The target is a DUF2187 domain-containing protein from Acinetobacter, possibly a single domain of it. Its binding site comprises a pair of strands, the turn between them, and neighbouring helical and loop segments.

Target sequence: MELESTEDFLIGDTVVLDTAVLSATLKPFEGIYNVLEVYENTVCVLIELGTLTLNKKFVRHATVAELHAKRRLTEAEHAVAEVS

Starting minibinder, 93 residues: DYIYDVHILRLDNGNRIFIFLHEDGDETTEIALAFDKNGNLLSAYVYYDEDDYREIEWSELPESVRKVLLEYVKENAGKKDFSDIEVDLAELQ

The binder's second strand pairs with the target backbone at Thr51 and Thr53, while other strands face target Ser23 to Lys27. All structures and effects reported here are computed predictions rather than measurements, and real binding may differ. Each variant is built on and compared with the best design so far, called the reference. Edits always refer to the binder.

The first variant is E30F/D81H. Binder Glu30 hydrogen-bonds to target Ser23, Thr25 and the Ala24 backbone, while binder Asp81 bonds to the target's Glu40 to Thr42 stretch. The predicted effect is negative. Phe30 rests against target Ser23 and Thr25, and His81 against Tyr39, but both sets of hydrogen bonds disappear. Packing alone probably cannot replace them.

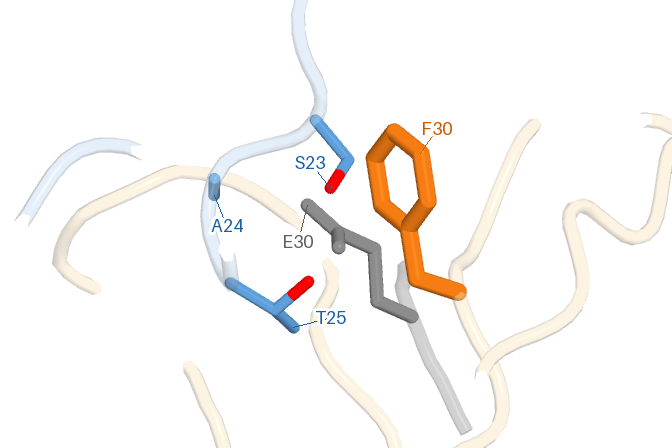
E30F beside target Ser23, Ala24 and Thr25, with the old side chain gray, the new one orange and target residues blue. Dashes in these pictures mark polar contacts in a single prediction; the discussion ignores those that don't recur across predictions.

L21H/E30R changes the same glutamate along with Leu21, which only grazes target Ser23. Computed binding goes down sharply, and no reliable pose emerges. Arginine cannot accept hydrogen bonds as a carboxylate does, a plausible cause, although the two edits are not separated here.

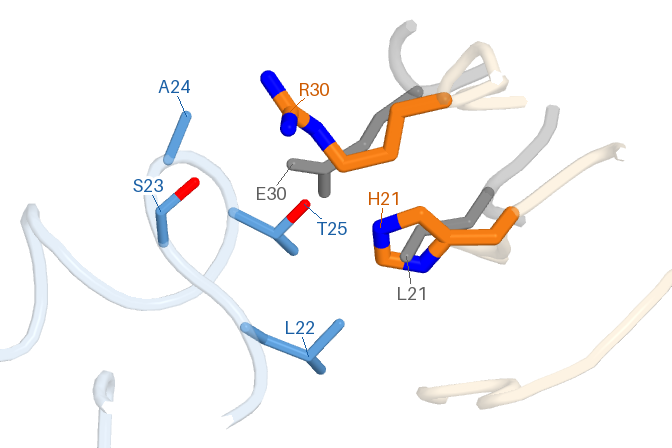
E30R and L21H near target Leu22 to Thr25.

In L11G/D81K, the edits replace Leu11, in marginal contact with target Leu49 and Gly50, and the hydrogen-bonding Asp81. The pair is predicted to be very harmful, leaving the binder's placement uncertain. Glycine may loosen the pairing strand, and lysine is unlikely to reproduce the aspartate's bonds.

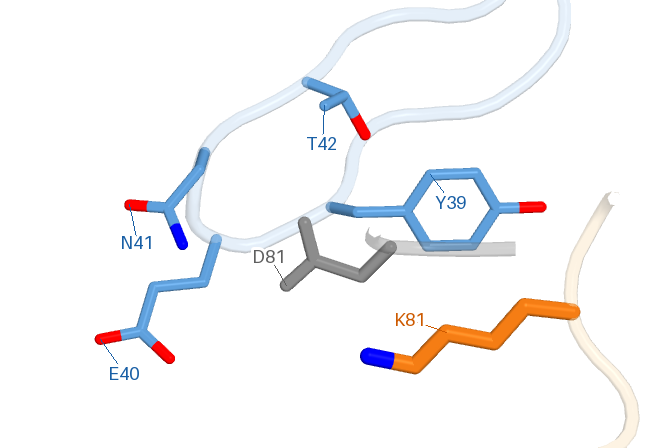
D81K overlaid on the reference pose, with target Tyr39 to Thr42.

I19E/K80F/D81S alters Ile19, which lies against target Thr25, and two loop residues that touch target Tyr39. The predicted effect is strongly negative. With no dependable complex to inspect, the cause is open, but a partly buried charge at position 19 could be costly, as could losing the Asp81 carboxylate.

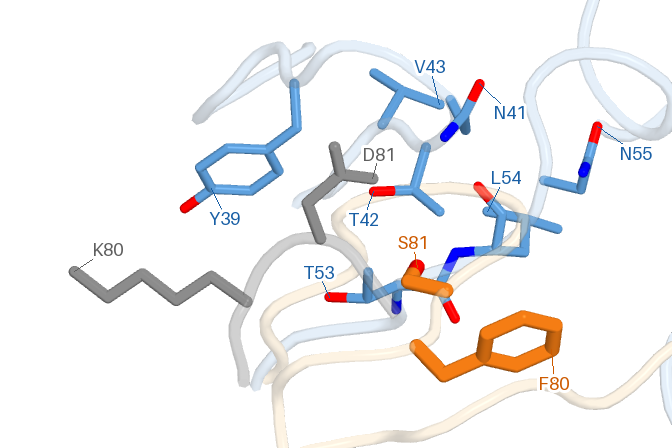
D81S and K80F overlaid on the reference pose, near target Tyr39, Asn41 and Thr42.

The variant L9N/E50V/F82N replaces Leu9, which contacts target Ile47 and Leu52; Glu50, which contacts Lys27 and Pro28; and Phe82, which contacts Thr42, Thr53 and Leu54. Computed binding falls steeply, and the binder has no well-defined position. Exchanging two hydrophobic side chains for polar amides probably removes favourable burial.

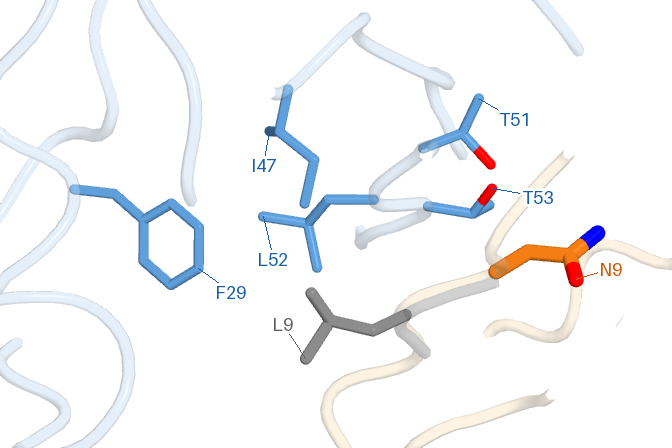
L9N overlaid on the reference pose, among target Phe29, Ile47 and Leu52.

L11I/E50D changes the leucine at the fringe of target Leu49 and the glutamate lying along target Lys27 and Pro28. It is predicted to be harmful. Ile11 now packs against Leu49 and Asp50 forms a salt bridge with Lys27, but binder Asp49 loses its own bridge to that lysine, and binder Phe82 leaves target Leu54. The new bridge therefore seems only to replace an existing one.

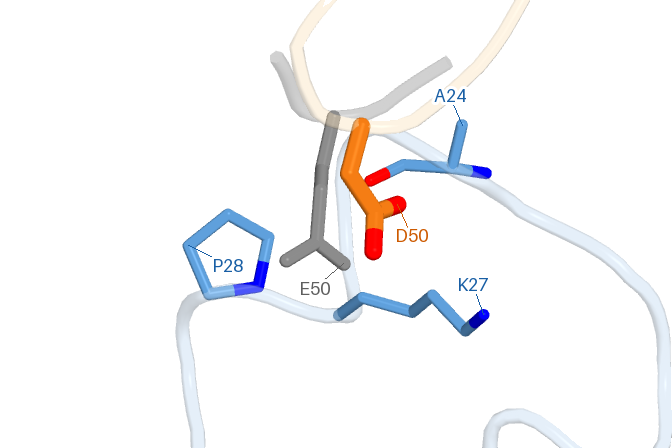
E50D with target Ala24, Lys27 and Pro28.

R10H/E50D combines the same shortening with an edit to Arg10, whose backbone pairs with target Thr51. Computed binding goes down. His10 preserves the pairing, but Asp50 makes no stable contact, and binder Asp49 again loses target Lys27. That recurrence suggests aspartate at position 50 disturbs its neighbour's salt bridge.

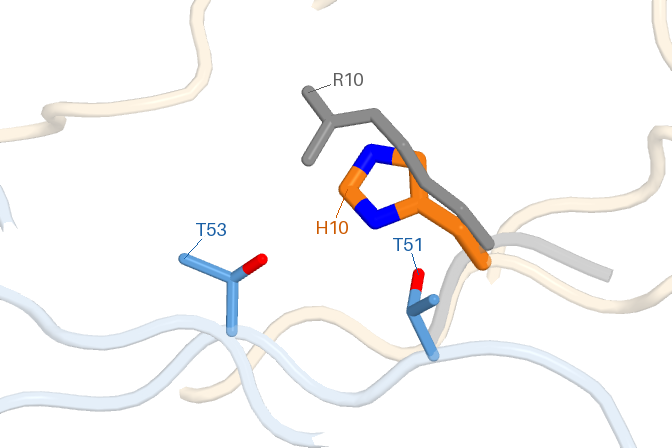
R10H opposite target Thr51 and Thr53.

In L11I/D84E, the peripheral Leu11 changes together with Asp84, a salt-bridge partner of target Lys57. The predicted effect is negative. Ile11 merely brushes target Thr51, and Glu84 lies against Asn55 and Lys57 without forming the bridge. The extra methylene may misplace the charge, though isoleucine could also contribute.

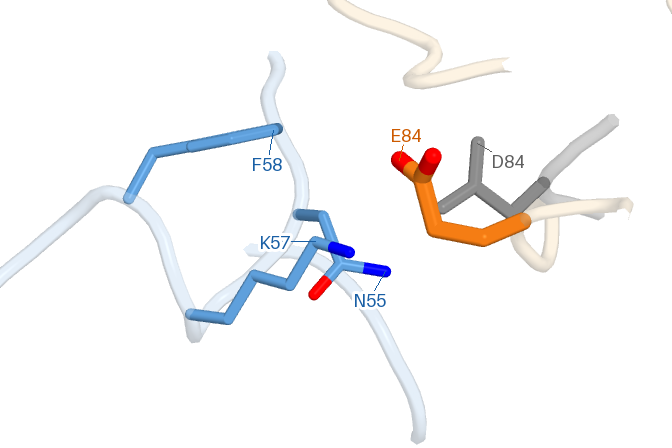
D84E near target Asn55, Lys57 and Phe58.

L21H/E71A edits the leucine that skims target Ser23 and a helix glutamate with no lasting target contact. Computed binding goes up, and this variant becomes the reference. His21 packs against Ser23, while Ala71 stays out of the interface. A polar ring may suit the serine better than leucine does, although an effect of Ala71 cannot be excluded. The result also points to E30R as the likelier problem in L21H/E30R.

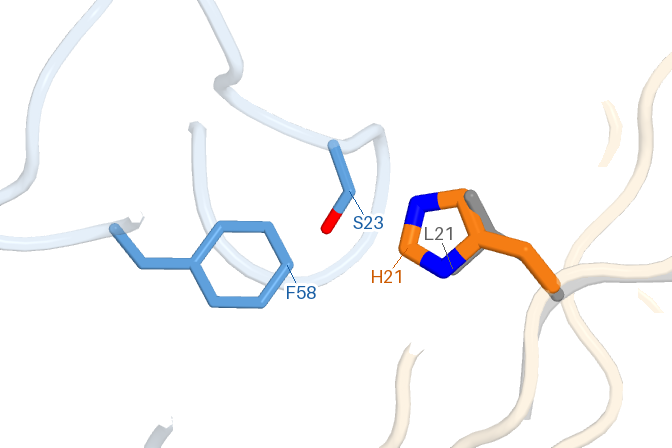
L21H with target Ser23 and Phe58.

H7I/D12F replaces His7, which hydrogen-bonds to target Thr25 and touches Leu26 and Leu54, and Asp12, which meets target Leu49 through both backbone pairing and packing. The combination is predicted to be harmless, with little net change, and is not retained. Ile7 gives up the hydrogen bond but reaches target Leu52, and Phe12 covers Leu49 and Gly50. Added packing may roughly offset the polar loss.

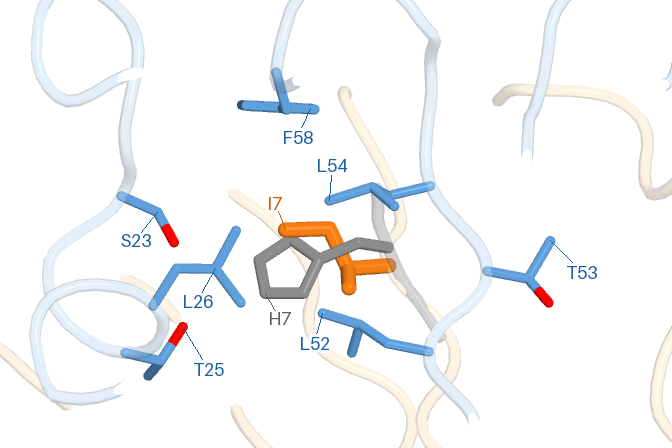
H7I among target Thr25, Leu26, Leu52 and Leu54.

H7L/D12I/I19Y changes those two residues again, along with Ile19 beside target Thr25. Here the predicted effect is negative. Ile12 keeps the contacts with target Leu49, and Leu7 and Tyr19 both touch Thr25, but neither hydrogen-bonds to it. The missing bond, or crowding by tyrosine, may be responsible.

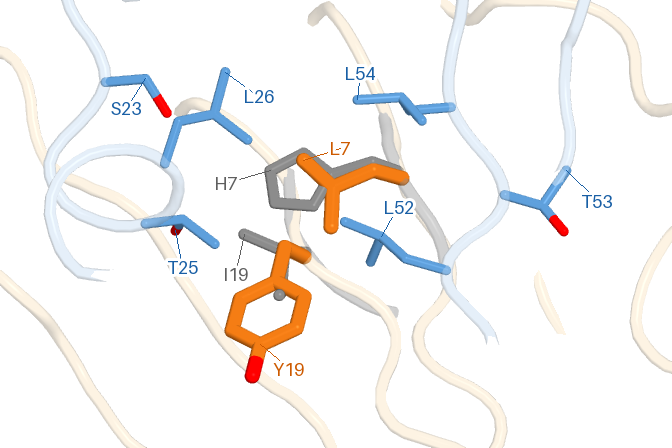
H7L and I19Y around target Thr25, Leu26 and Leu54.

D12F/I19S edits the aspartate on target Leu49 and the isoleucine on target Thr25. It is predicted to be helpful, and both edits enter the reference. Phe12 spreads over Leu49 and Gly50 with its backbone bond intact, and Ser19 still touches Thr25. Binder His7, Leu11 and Tyr47 gain contacts with target Leu52, Leu49 and Ala24, respectively. The ring plausibly shields the hydrophobic turn while the small serine lets the surfaces settle closer, but neither edit is tested alone.

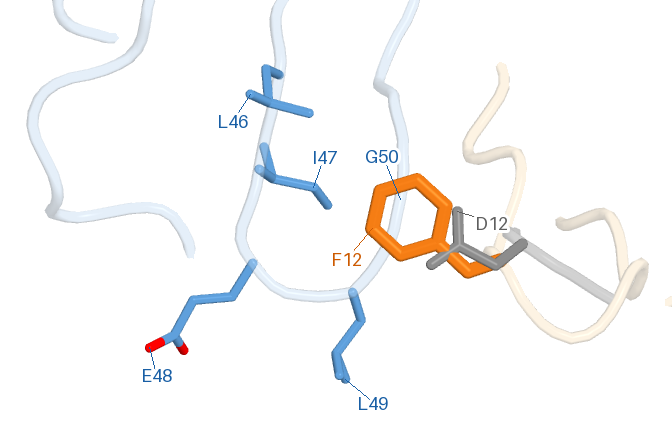
D12F at the target segment from Leu46 to Gly50.

In I3L/H7I/L89A, only His7 is a steady interface residue, bonded to target Thr25 and lying against Leu26, Leu52 and Leu54. Computed binding goes down. Ile7 keeps the leucines and adds target Phe58 but loses the hydrogen bond, and although binder Ser19 now bonds to Thr25, Glu30 and Tyr47 stop packing there. Histidine may fit this partly polar site better, though the other edits could affect the fold.

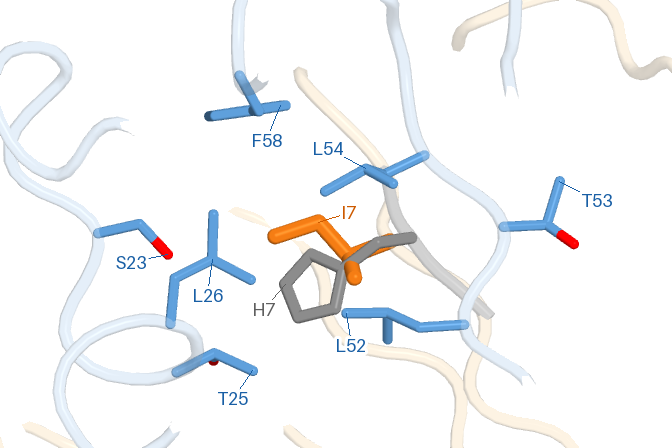
H7I with target Thr25, Leu26, Leu52, Leu54 and Phe58.

D5L/L9Y/E50D replaces Asp5, which bridges to target Lys57 and touches Phe58, together with Leu9 on target Ile47 and Leu52 and Glu50 on Lys27 and Pro28. The set is predicted to be harmful. Tyr9 extends its contacts to target Phe29, Gly50 and Thr51, but Leu5 disengages and binder His7 loses its hydrogen bond. Binder Asp49 once more releases Lys27, which pairs with binder Asp51 instead. The polar losses appear to outweigh any benefit of broader packing.

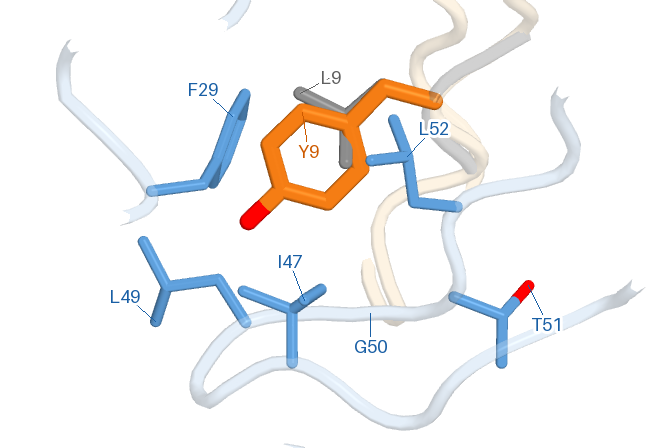
L9Y among target Phe29, Ile47, Gly50 and Leu52.

H7A/R10Y/H21Q changes His7 at the target's leucine cluster, His21 on target Ser23, and Arg10, which in this reference also hydrogen-bonds to target Thr53. Computed binding goes down markedly. Ala7 scarcely reaches the target, Tyr10 keeps its backbone pairing but only leans on Thr53, and Gln21 shifts to target Leu22. An underfilled site at position 7 and lost hydrogen bonds are likely contributors.

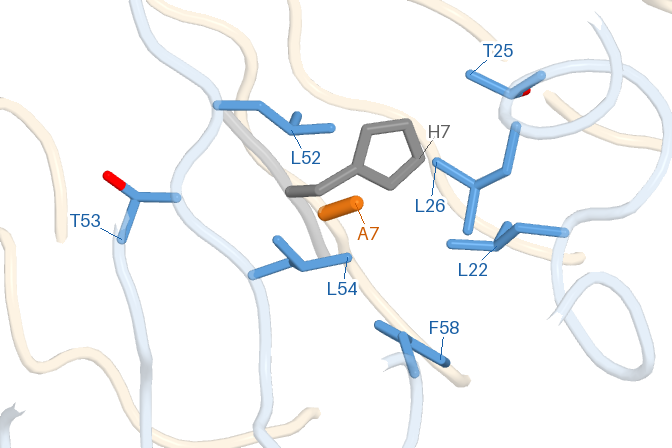
H7A near target Leu22, Thr25, Leu26 and Leu54.

D5F/H7Y/Y48M replaces the partners of target Lys57 and Thr25, plus Tyr48, which lightly touches target Ala24. The predicted effect is negative. Phe5 and Met48 find no consistent contact, while Tyr7 packs against target Thr25, Phe29, Leu52 and Leu54 without a hydrogen bond. Aromatic bulk seems a poor substitute for the original polar interactions.

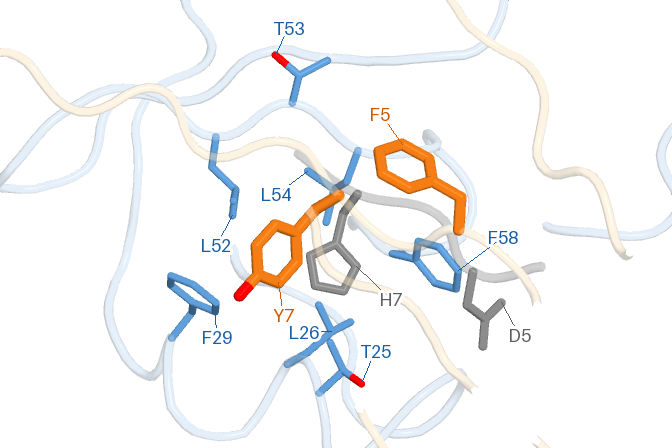
H7Y and D5F with target Thr25, Phe29, Leu54 and Phe58.

H7A/F12R/S19I edits His7 at the leucine cluster and Phe12 over target Leu49 and Gly50, and restores isoleucine beside target Thr25. Together these are predicted to be highly harmful. Arg12 adds bonds to the target backbone at Ile47 and Glu48, and Ile19 reaches Leu26, but Ala7 retains only Leu54. Both variants containing H7A fall heavily, which implicates that truncation without isolating it.

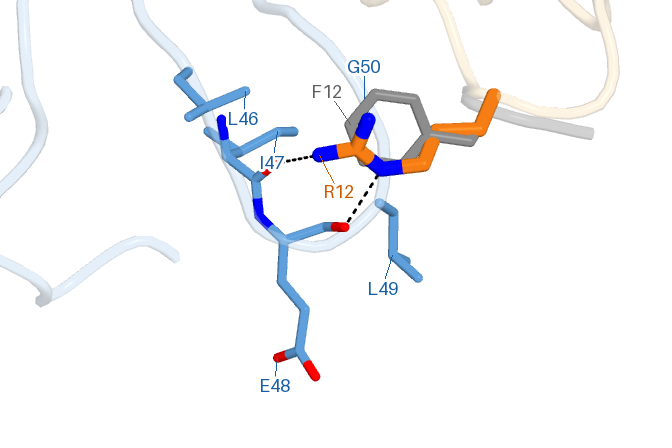
F12R beside target Ile47, Glu48, Leu49 and Gly50.

R10Y/L11I changes adjacent strand residues: Arg10, bonded to target Thr51 and Thr53, and Leu11, resting on target Leu49. Computed binding drops far below the reference. The pose changes, with Ile11 pairing to target Thr53 and Tyr10 taking the contacts formerly made by binder His7. This suggests that the strand slips into a less favourable register.

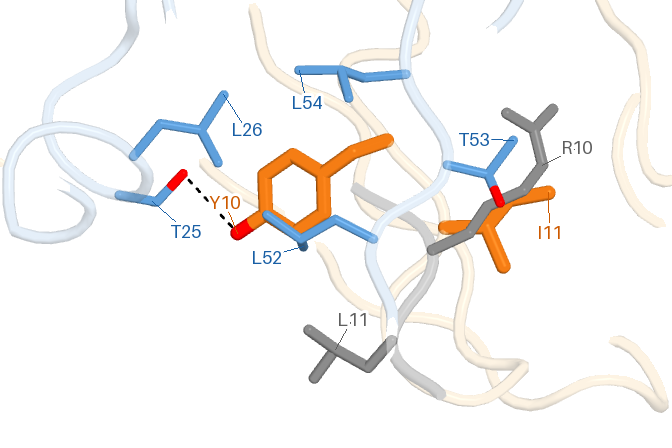
R10Y and L11I near target Thr25, Leu26 and Thr53, with the reference binder overlaid on the variant's pose.

I56V/L69W/S83A edits a strand, a helix and a loop at positions with no steady target contact. The predicted effect is positive, and the variant becomes the reference. None of the new residues engages the target; binder Arg10 loses its bond to target Thr53, and binder Asp81 its contacts with Tyr39 and Thr42. The contacts do not explain the gain, which may arise within the binder's fold.

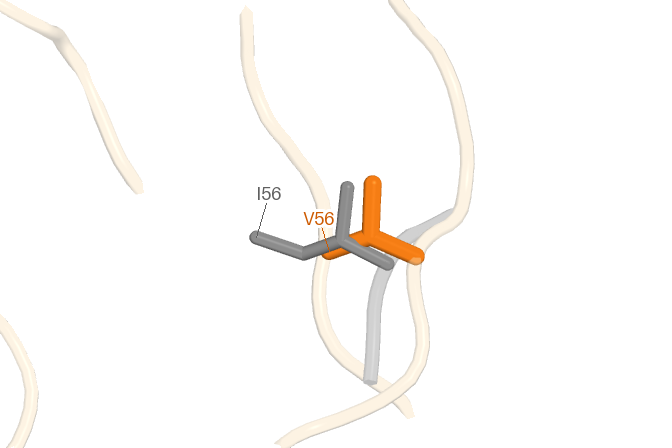
I56V, with no target residue near enough to be drawn.

This variant is the best overall, with predicted binding far above that of the starting design and a confidently modelled interface. It carries D12F/I19S/L21H/I56V/L69W/E71A/S83A.

Final sequence: DYIYDVHILRLFNGNRIFSFHHEDGDETTEIALAFDKNGNLLSAYVYYDEDDYREVEWSELPESVRKVWLAYVKENAGKKDFADIEVDLAELQ

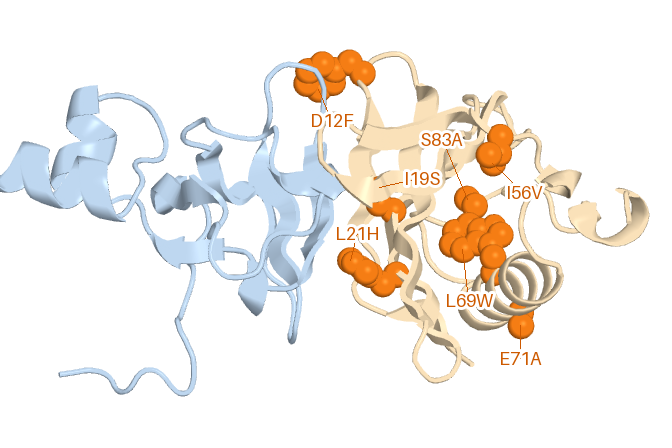
The final complex, with the target pale blue, the binder pale orange and side chains that differ from the start as orange spheres.

For this target, the predictions favour a binder whose backbone at positions 8, 10 and 12 pairs with target Thr53, Thr51 and Leu49. Hydrophobic side chains accompany that pairing: Leu9 against target Ile47 and Leu52, and Leu11 and Phe12 over the Leu49 turn. Position 7 appears to need enough bulk to reach target Leu26 and Leu54, and no variant replacing its histidine improves computed binding.

Around target Ser23 to Thr25, the favoured binder surface is more polar, with a hydrogen-bonding glutamate at 30, histidine at 21 and a small serine at 19, supported by Tyr47. Binder Asp5 and Asp49 supply acids for target Lys57 and Lys27, and glutamate at 50 preserves the latter bridge where aspartate does not.

Although the edits are only seen in combination, the predictions argue against removing these acids or Asp81, cutting positions 7 or 11 down to very small residues, putting a small polar side chain at 9 or a charge at 19, and shifting the strand's register. They favour extra hydrophobic contact chiefly when the existing backbone pairing, polar contacts and salt bridges survive alongside it.